# Shaping a minibinder against a Paenibacillus replication protein O domain

A phenylalanine sits on one of this target's helices, an aromatic ring among aliphatic side chains, with charged residues close by. It belongs to the bacteriophage lambda Replication protein O N-terminal domain-containing protein from Paenibacillus, paired here with variants of a 74-residue helical minibinder.

Target sequence: MMESDKNLEFPNEVVDFLGKRIPKEMIDVFTVIWNYRKDGINWTELTKTVGDRYKVEKALLVLETIGFVSVESTINKREKKYIPDETRGLQLAKFIRSQKEQPASEEPGYQE

Starting binder: QKKFERMFDRIGRMIREAKRRGIDEKAARRLEREYENAFRAYRAAGSNQSVLSRVLAALISITLRAADLLLLNQ

Here is the predicted structure of the unmutated complex.
């Protein structure tokens, strides 16, 4: 019973390793998706916000494959929305926040 | 475990598509060998978290390189 697969999260060391290896441009794309996590963001709005279609295409391919981002279809299935994964997306978001809260920072770790 | 198998599925498709496109068959075959090695390690890992972490790191490395191959010369 204790050997069941219950690990839905990455170990913290693995998240730290992955966060440092994922290119900054892909982290930026993830951050936009995270900011819209309540409702999700569609491809058109994401590419407009990022400003580079190719960066978005590459980032989505990688982030979806790793599992940090999920795709959700709207009710009428005309539109796909991108949202952070409920588990691993949160881990990446926490990692990103922890990098901004380095000991030398005077900011409380929020952004406006 | 199901999230690992989804990753293997998606990465396998990426590598297969990179091979089909033929842009850099040598690089794609190298990634395929690495993929197969990672899959064997995964199957042998059981619940060993250290081994699973190394498998995950390998899969991420493979994913980044496979994405580069697929988007190169688009």
């Amino acid at each position: 019973m204790m050997e069941s697969d219950k690990n839905l999260e990455f170990p913290n060391e693995v998240v730290d390793f992955l966060g440092k290896r994922i290119p900054k441009e892909m982290i930026d794309v993830f951050t936009v998706i995270w900011n819209y996590r309540k409702d999700g963001i569609n491809w058109t709005e994401l590419t407009k916000t990022v400003g580079d279609r190719y960066k978005v295409e590459k980032a989505l391919l990688v982030l979806e494959t790793i599992g940090f981002v999920s795709v959700e279809s709207t009710i009428n299935k005309r539109e796909k929305k991108y949202i952070p994964d409920e588990t691993r997306g949160l881990q990446l978001a926490k990692f990103i926040r922890s990098q901004k809260e380095q000991p030398a920072s005077e900011e409380p770790g929020y952004q406006e | 475990q199901k999230k690992f198998e989804r990753m293997f599925d998606r990465i396998g498709r990426m590598i297969r598509e990179a091979k089909r496109r033929g842009i850099d068959e040598k690089a794609a075959r190298r990634l395929e060998r690495e993929y197969e090695n990672a899959f064997r390690a995964y199957r042998a890992a059981g619940s060993n978290q250290s081994v699973l972490s190394r498998v995950l790191a390998a899969l991420i490395s493979i994913t980044l390189r496979a994405a580069d191959l697929l988007l190169l010369n688009q």

Every structure and outcome here comes from a model's assessment of the interface, and none is measured. Each design adds one mutation to the best design so far and is compared with it. The starting binder has no reliably predicted position on the target.

## The binder's N-terminus, first helix and third helix

What happens with R10L, which swaps a charged side chain on the binder's first helix for a hydrophobic one?

Result: The design underperforms the starting binder in silico. Neither version docks with any certainty, so there are no trustworthy contacts to explain the difference. The binder keeps R10.

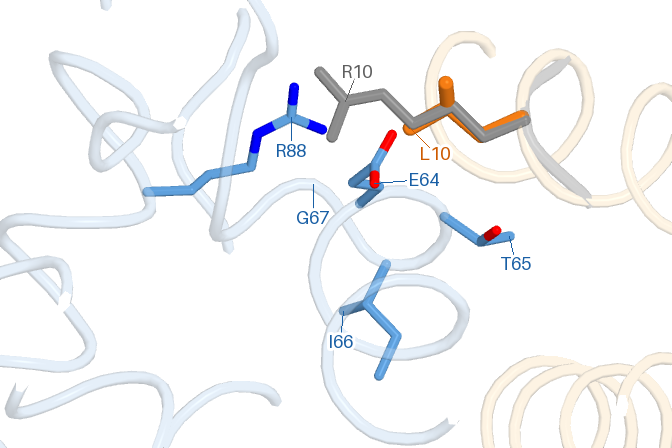
R10L with the old binder overlaid on the new pose, showing the old side chain in gray, the new one in orange and target residues E64, T65, I66, G67 and R88 in blue. The close-ups each come from a single predicted structure, whose polar contacts are dashed; the text goes by what most predictions agree on, which may be fewer bonds.

How does Q1H, in the loop at the binder's N-terminus, affect the complex?

Result: The modelled interaction is essentially unchanged. The binder's placement is as uncertain with histidine as with glutamine, and the mutation is set aside.

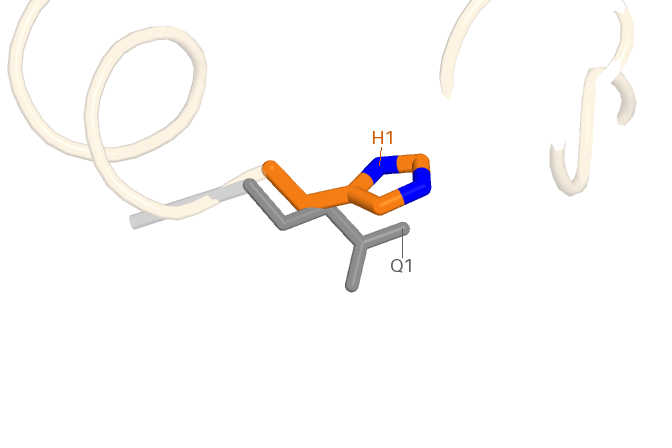
Q1H with the old binder overlaid on the new pose, and no target residue near enough to draw.

What does L64R do by putting a positive charge on the binder's third helix?

Result: Predicted affinity stays about the same. With no dependable pose for either version, this says little about what the position needs in a docked binder. The starting sequence remains the best design so far.

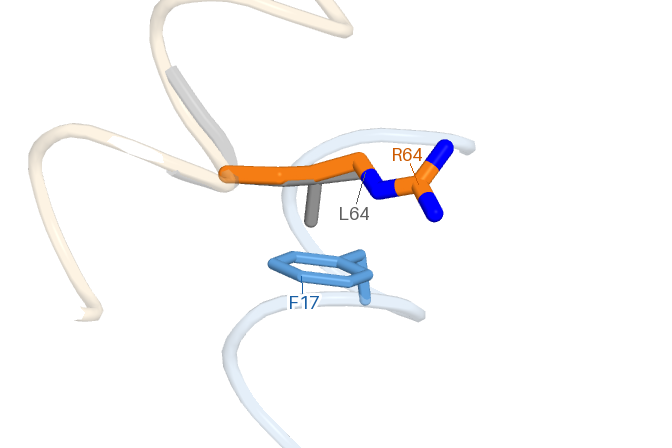
L64R beside target F17, with the old binder overlaid on the new pose.

What about L71Y, which places an aromatic ring near the end of the same helix?

Result: The mutation is predicted to stabilize the complex greatly. The binder now has a credible pose, with its Y71 lying against target E57 and K58. Both carry their charges at the end of a run of methylene groups, and a flat ring can rest on those carbons while its hydroxyl stays solvated. That fit plausibly anchors this end of the helix. L71Y is carried forward.

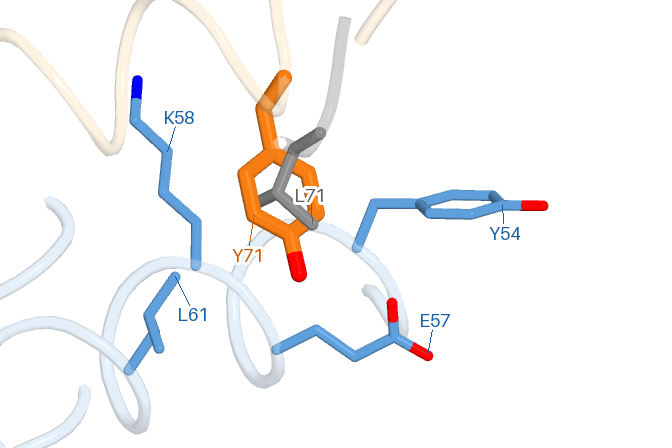
L71Y with target residues Y54, E57, K58 and L61.

## The two ends of the interface and its centre

How does the binder fare with K3F, a change from lysine to phenylalanine early in its first helix?

Result: The modelled interaction gets stronger. Binder K3 forms a salt bridge with target D85, but also lies against the like-charged R88. F3 gives up the salt bridge and nestles among target D5, L8, F10, I66 and R88. Covering this partly hydrophobic patch probably outweighs the lost ion pair.

Elsewhere, binder R6 gains a hydrogen bond to the backbone of target E64 and comes near target R88. Binder S53 loses its hydrogen bond to target E13, and binder L64 leaves target M26. K3F/L71Y becomes the best design so far.

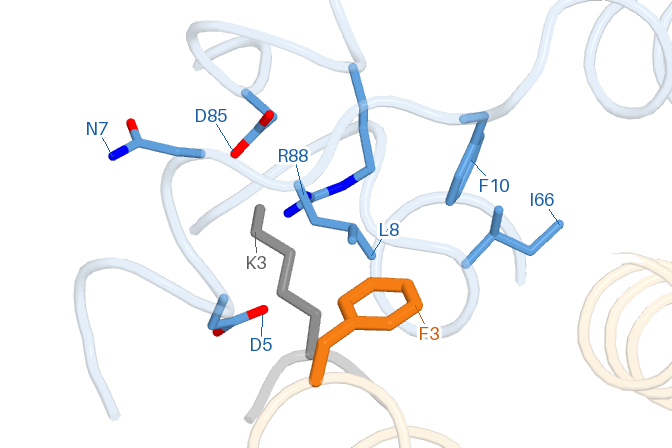
K3F among target residues D5, L8, F10, I66, D85 and R88.

What follows from Y71R, which offers a positive charge to the region around target E57 and K58?

Result: This mutation is expected to reduce affinity sharply. In the best design so far, binder Y71 contacts target Y54, E57 and K58, and its backbone hydrogen bonds to Y54. Arginine retains only packing with Y54, and binder I60 also loses touch with target F17. A flexible cation seems a poor substitute for a ring beside the target's lysine, and no salt bridge to E57 appears. The binder keeps Y71.

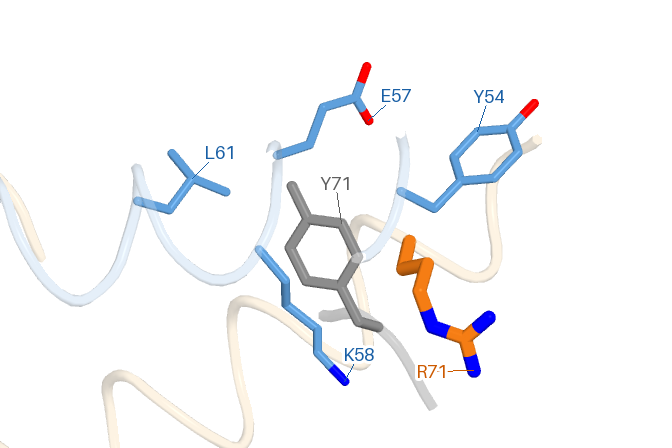
Y71R with target residues Y54, E57, K58 and L61.

How does the centre of the interface respond to I60Y, on the binder's third helix?

Result: The design underperforms by a wide margin in silico. Binder I60 sits against the hydrophobic F17, L18 and I66 of the target. Tyrosine keeps L18 and I66 but leaves F17, reaching to target R21 and I22 and hydrogen bonding to their backbones. Nearby, binder L64 trades target R21 for P23 and M26. The new hydrogen bonds apparently cannot make up for the compact fit of isoleucine, which stays.

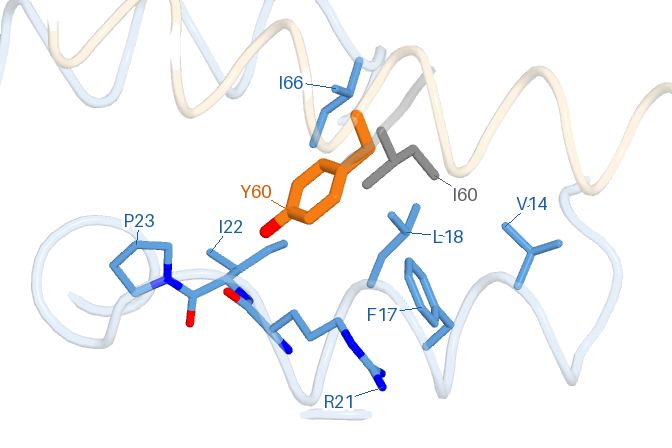
I60Y among target residues F17, L18, R21, I22 and I66.

Does Q74K, at the binder's C-terminus, make a difference?

Result: The computed interaction holds about level. Lysine rests against target Y54 just as glutamine does, and it is not adopted. Binder R6 loses its hydrogen bond to the backbone of target E64, as it also does with Y71R and I60Y. The lack of a penalty here suggests that this bond alone does not account for those declines.

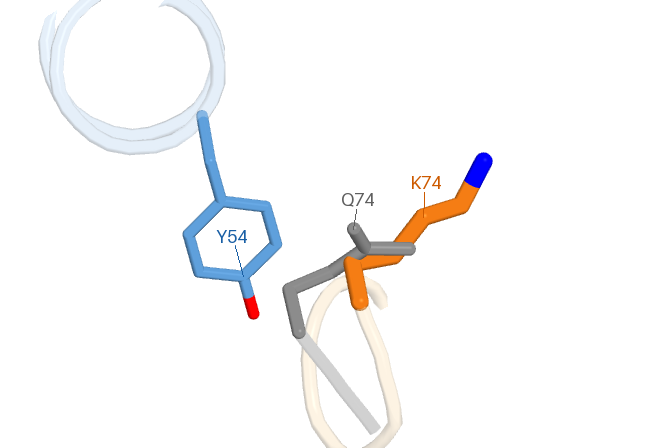
Q74K next to target Y54.

## The patch around target L8, F10 and R88

What happens when F3E brings a negative charge close to target R88?

Result: The mutation is predicted to destabilize the complex. Glutamate forms a salt bridge with target R88, touches L8 and hydrogen bonds to its backbone. However, the ring's contacts with target D5, F10 and I66 disappear, and binder M7 also parts from I66. Charge pairing seems to be worth less here than broad nonpolar coverage, so the binder retains F3.

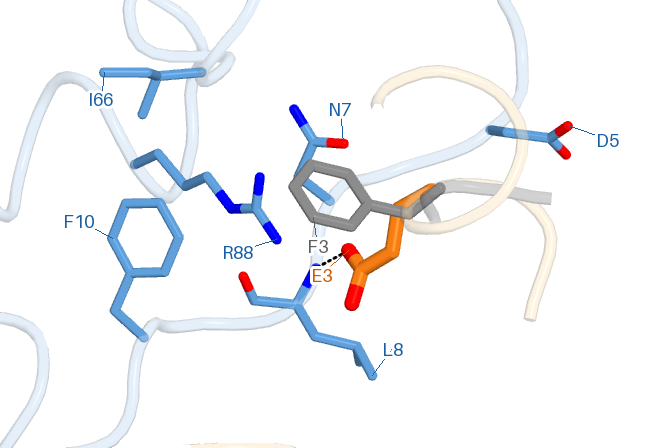
F3E among target residues D5, L8, F10, I66 and R88.

How does a smaller hydrophobic side chain, introduced by F3V, compare?

Result: Valine underperforms phenylalanine in silico. It only grazes target R88 and makes none of the ring's other contacts, while binder T63 loses its packing with target I66. Hydrophobic character probably needs enough reach to span this patch. The mutation is dropped.

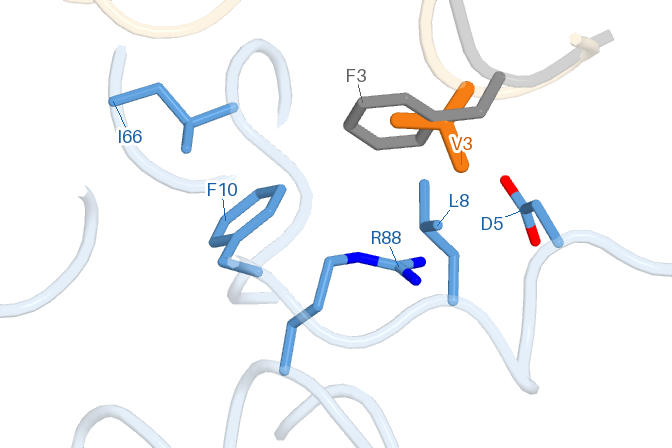
F3V with target residues D5, L8, F10, I66 and R88.

And F3H, which supplies a smaller, more polar ring?

Result: The modelled interaction gets weaker. Histidine still touches target D5, L8 and R88. It also hydrogen bonds to the backbone of target I66, while its own backbone bonds to D5. Missing is the packing against target F10 and I66, which lysine, glutamate and valine lack too. That shared absence is a likely reason why phenylalanine ranks above them all, and it stays in place.

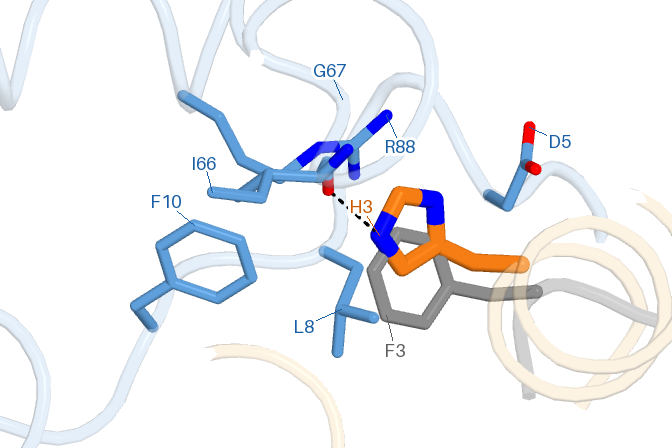
F3H with target residues D5, L8, F10, I66, G67 and R88.

## Along the binder's third helix

What does I60M do, exchanging a branched hydrophobic side chain for a longer, flexible one?

Result: A large loss of affinity is predicted. Like tyrosine, methionine keeps target L18 and I66, extends to R21 and I22, and gives up F17. The whole binder shifts. Some contacts form, including binder L64 with target P23 and M26, but binder F3, L56 and T63 separate from target R88, F10 and I66, respectively. Both replacements suggest that isoleucine's shape helps seat the helix against target F17. The binder keeps I60.

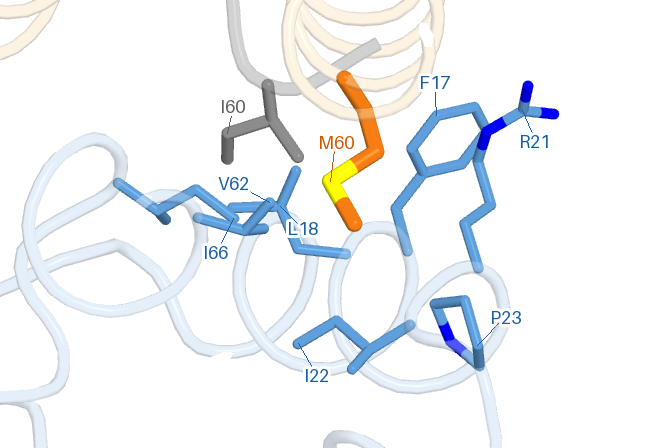
I60M among target residues F17, L18, R21, I22, V62 and I66.

Does moving a side chain's branch point with L70I matter?

Result: The two designs perform about equally in silico. Leucine and isoleucine each make only glancing contact with target L61. Binder M14 picks up a contact with target T65, to no evident benefit, and the mutation is not kept.

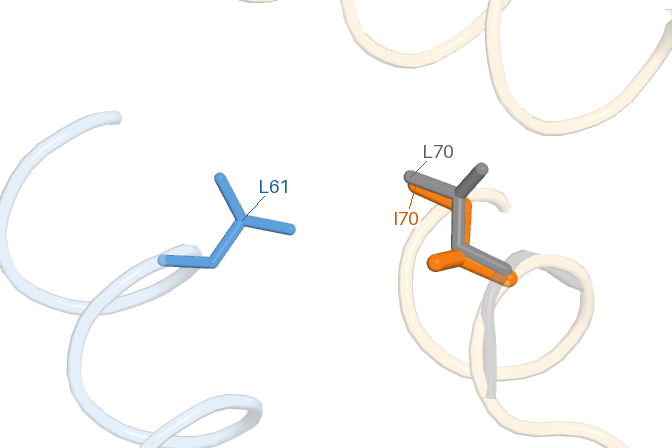
L70I beside target L61.

What about L70F, which puts a ring at the same position?

Result: The modelled interaction becomes much weaker. Phenylalanine makes fuller contact with target L61, while binder Q74 leaves target Y54 and binder R6 loses its hydrogen bond to target E64. The extra bulk may disturb how the end of the helix sits, though the contacts do not clearly explain so large a drop. Leucine stays.

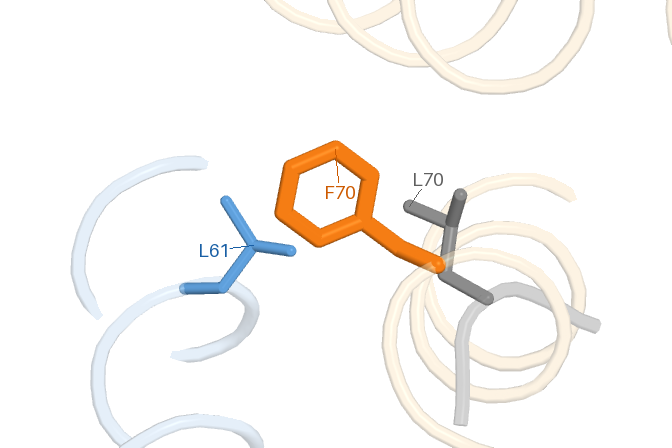
L70F beside target L61.

## Across from target T65 and I66

How does I11E, a new negative charge on the binder's first helix, play out?

Result: It is predicted to destabilize the complex severely. Binder I11 rests against target T65, whereas glutamate hardly reaches it. Threonine's methyl group suits a nonpolar partner, and a carboxylate may be costly to hold partly out of water with no countercharge. The binder retains I11.

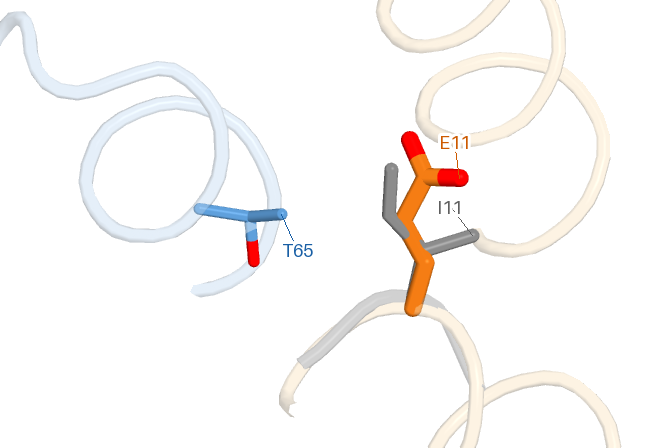
I11E next to target T65.

What is the effect of M7L, a hydrophobic swap one turn earlier on that helix?

Result: The mutation is expected to reduce affinity. Binder M7 reaches target I66, but leucine contacts T65 instead, and binder I11 loses its own contact with T65. The hydrogen bond to the backbone of target E64 passes from binder R6 to R10. Methionine's unbranched length may let it reach I66 while leaving room for its neighbour. K3F/L71Y is still the best design so far.

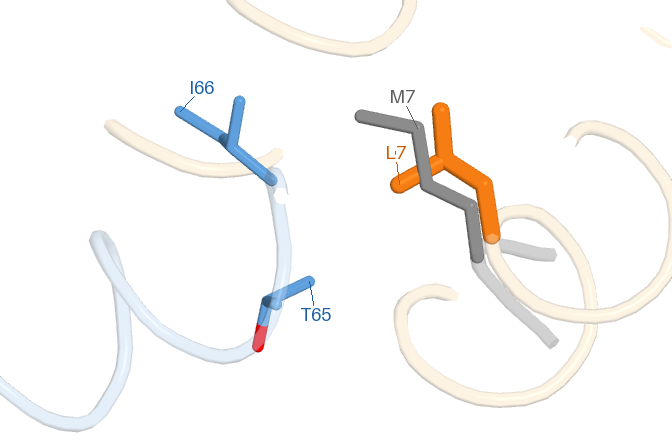
M7L with target residues T65 and I66.

## Target V14 and F17, and the edges of the interface

What happens when A57M lengthens a small side chain on the binder's third helix?

Result: The design outperforms the best design so far in silico. Alanine touches only target F17, while methionine keeps that contact and extends to V14. Binder L64 also regains target M26. The longer chain probably covers hydrophobic surface that alanine leaves open. Compare I60M, where the same amino acid finds new partners but loses F17. A57M is carried forward alongside K3F and L71Y.

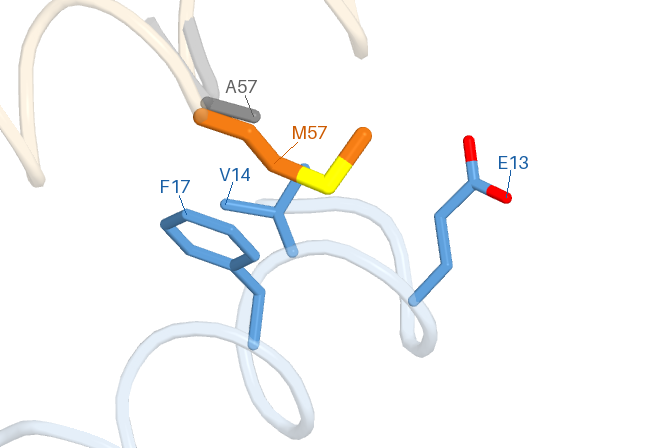
A57M with target residues E13, V14 and F17.

How does R6S, which removes a long charged side chain from the binder's first helix, change things?

Result: Expected affinity is about the same. In the best design so far, binder R6 forms a salt bridge with target D5 but also sits near the positive R88. Serine has no consistent contact with the target, and binder F3 loses touch with D5. Removing an attraction and a repulsion together may roughly cancel out. The mutation is not retained.

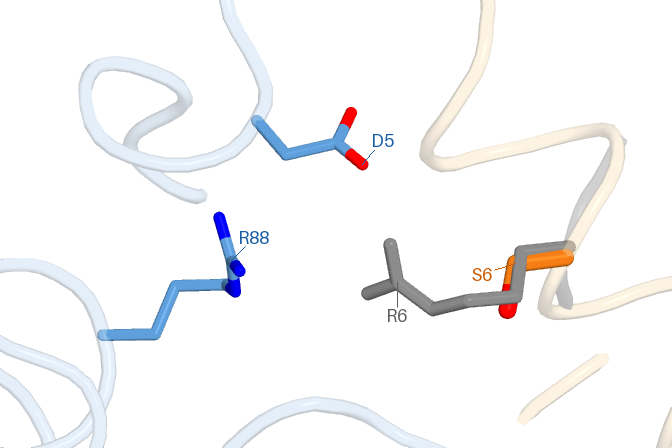
R6S with target residues D5 and R88.

What does A18L do by adding hydrophobic bulk farther along the first helix?

Result: The complex is predicted to be about as stable as before. Neither alanine nor leucine engages the target in a lasting way, so the added carbons probably have no target surface to cover. Binder R10 gains a contact with target E64 without changing the ranking, and alanine stays.

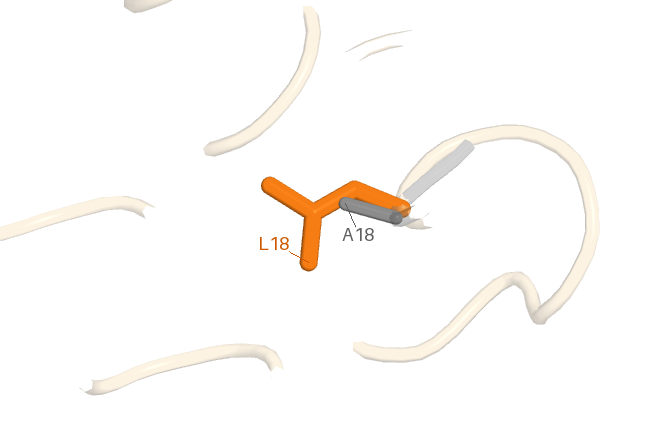
A18L, with no target residue near enough to draw.

## The whole interface

The best design overall is K3F/A57M/L71Y. It far outperforms the starting binder in silico, and its interface is predicted with confidence.

Its sequence: QKFFERMFDRIGRMIREAKRRGIDEKAARRLEREYENAFRAYRAAGSNQSVLSRVLMALISITLRAADLLYLNQ

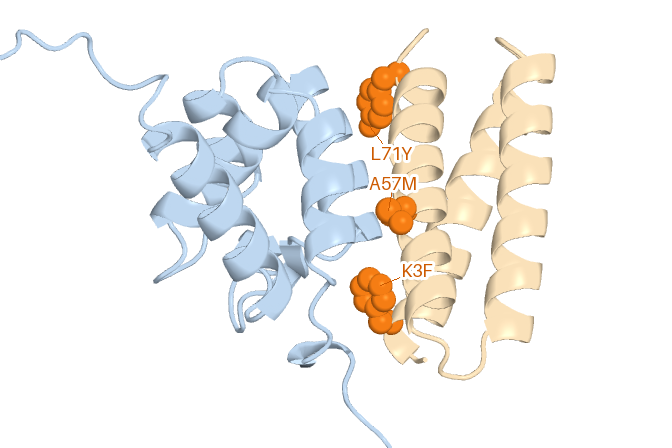
The whole final complex, with the target in pale blue, the binder in pale orange and the side chains changed by K3F/A57M/L71Y as orange spheres.

The predictions favor a hydrophobic centre with an aromatic residue at each end. At one end, binder position 3 does best with phenylalanine, which spans target L8, F10 and I66. At the other, position 71 does best with tyrosine, lying along target E57 and K58. Between them, the preferred side chains are isoleucine at position 60, against target F17, L18 and I66, and methionine at position 57, over target V14 and F17. Binder M7 and I11 add nonpolar support against target I66 and T65.

Binder L56, T63 and L64 extend the modelled packing, while S53 hydrogen bonds to target E13 and binder D68 pairs with target K58. None of these is varied in a docked design, so their preferences remain open.

The predictions argue against charged, polar or short side chains at binder position 3, arginine at 71, glutamate at 11, leucine at 7, longer side chains at 60 and phenylalanine at 70. They are largely indifferent to the swaps tried at positions 6, 18 and 74. Above all, they favor keeping well-fitted nonpolar contact with target F10, F17 and I66 over trading it for an extra hydrogen bond or salt bridge.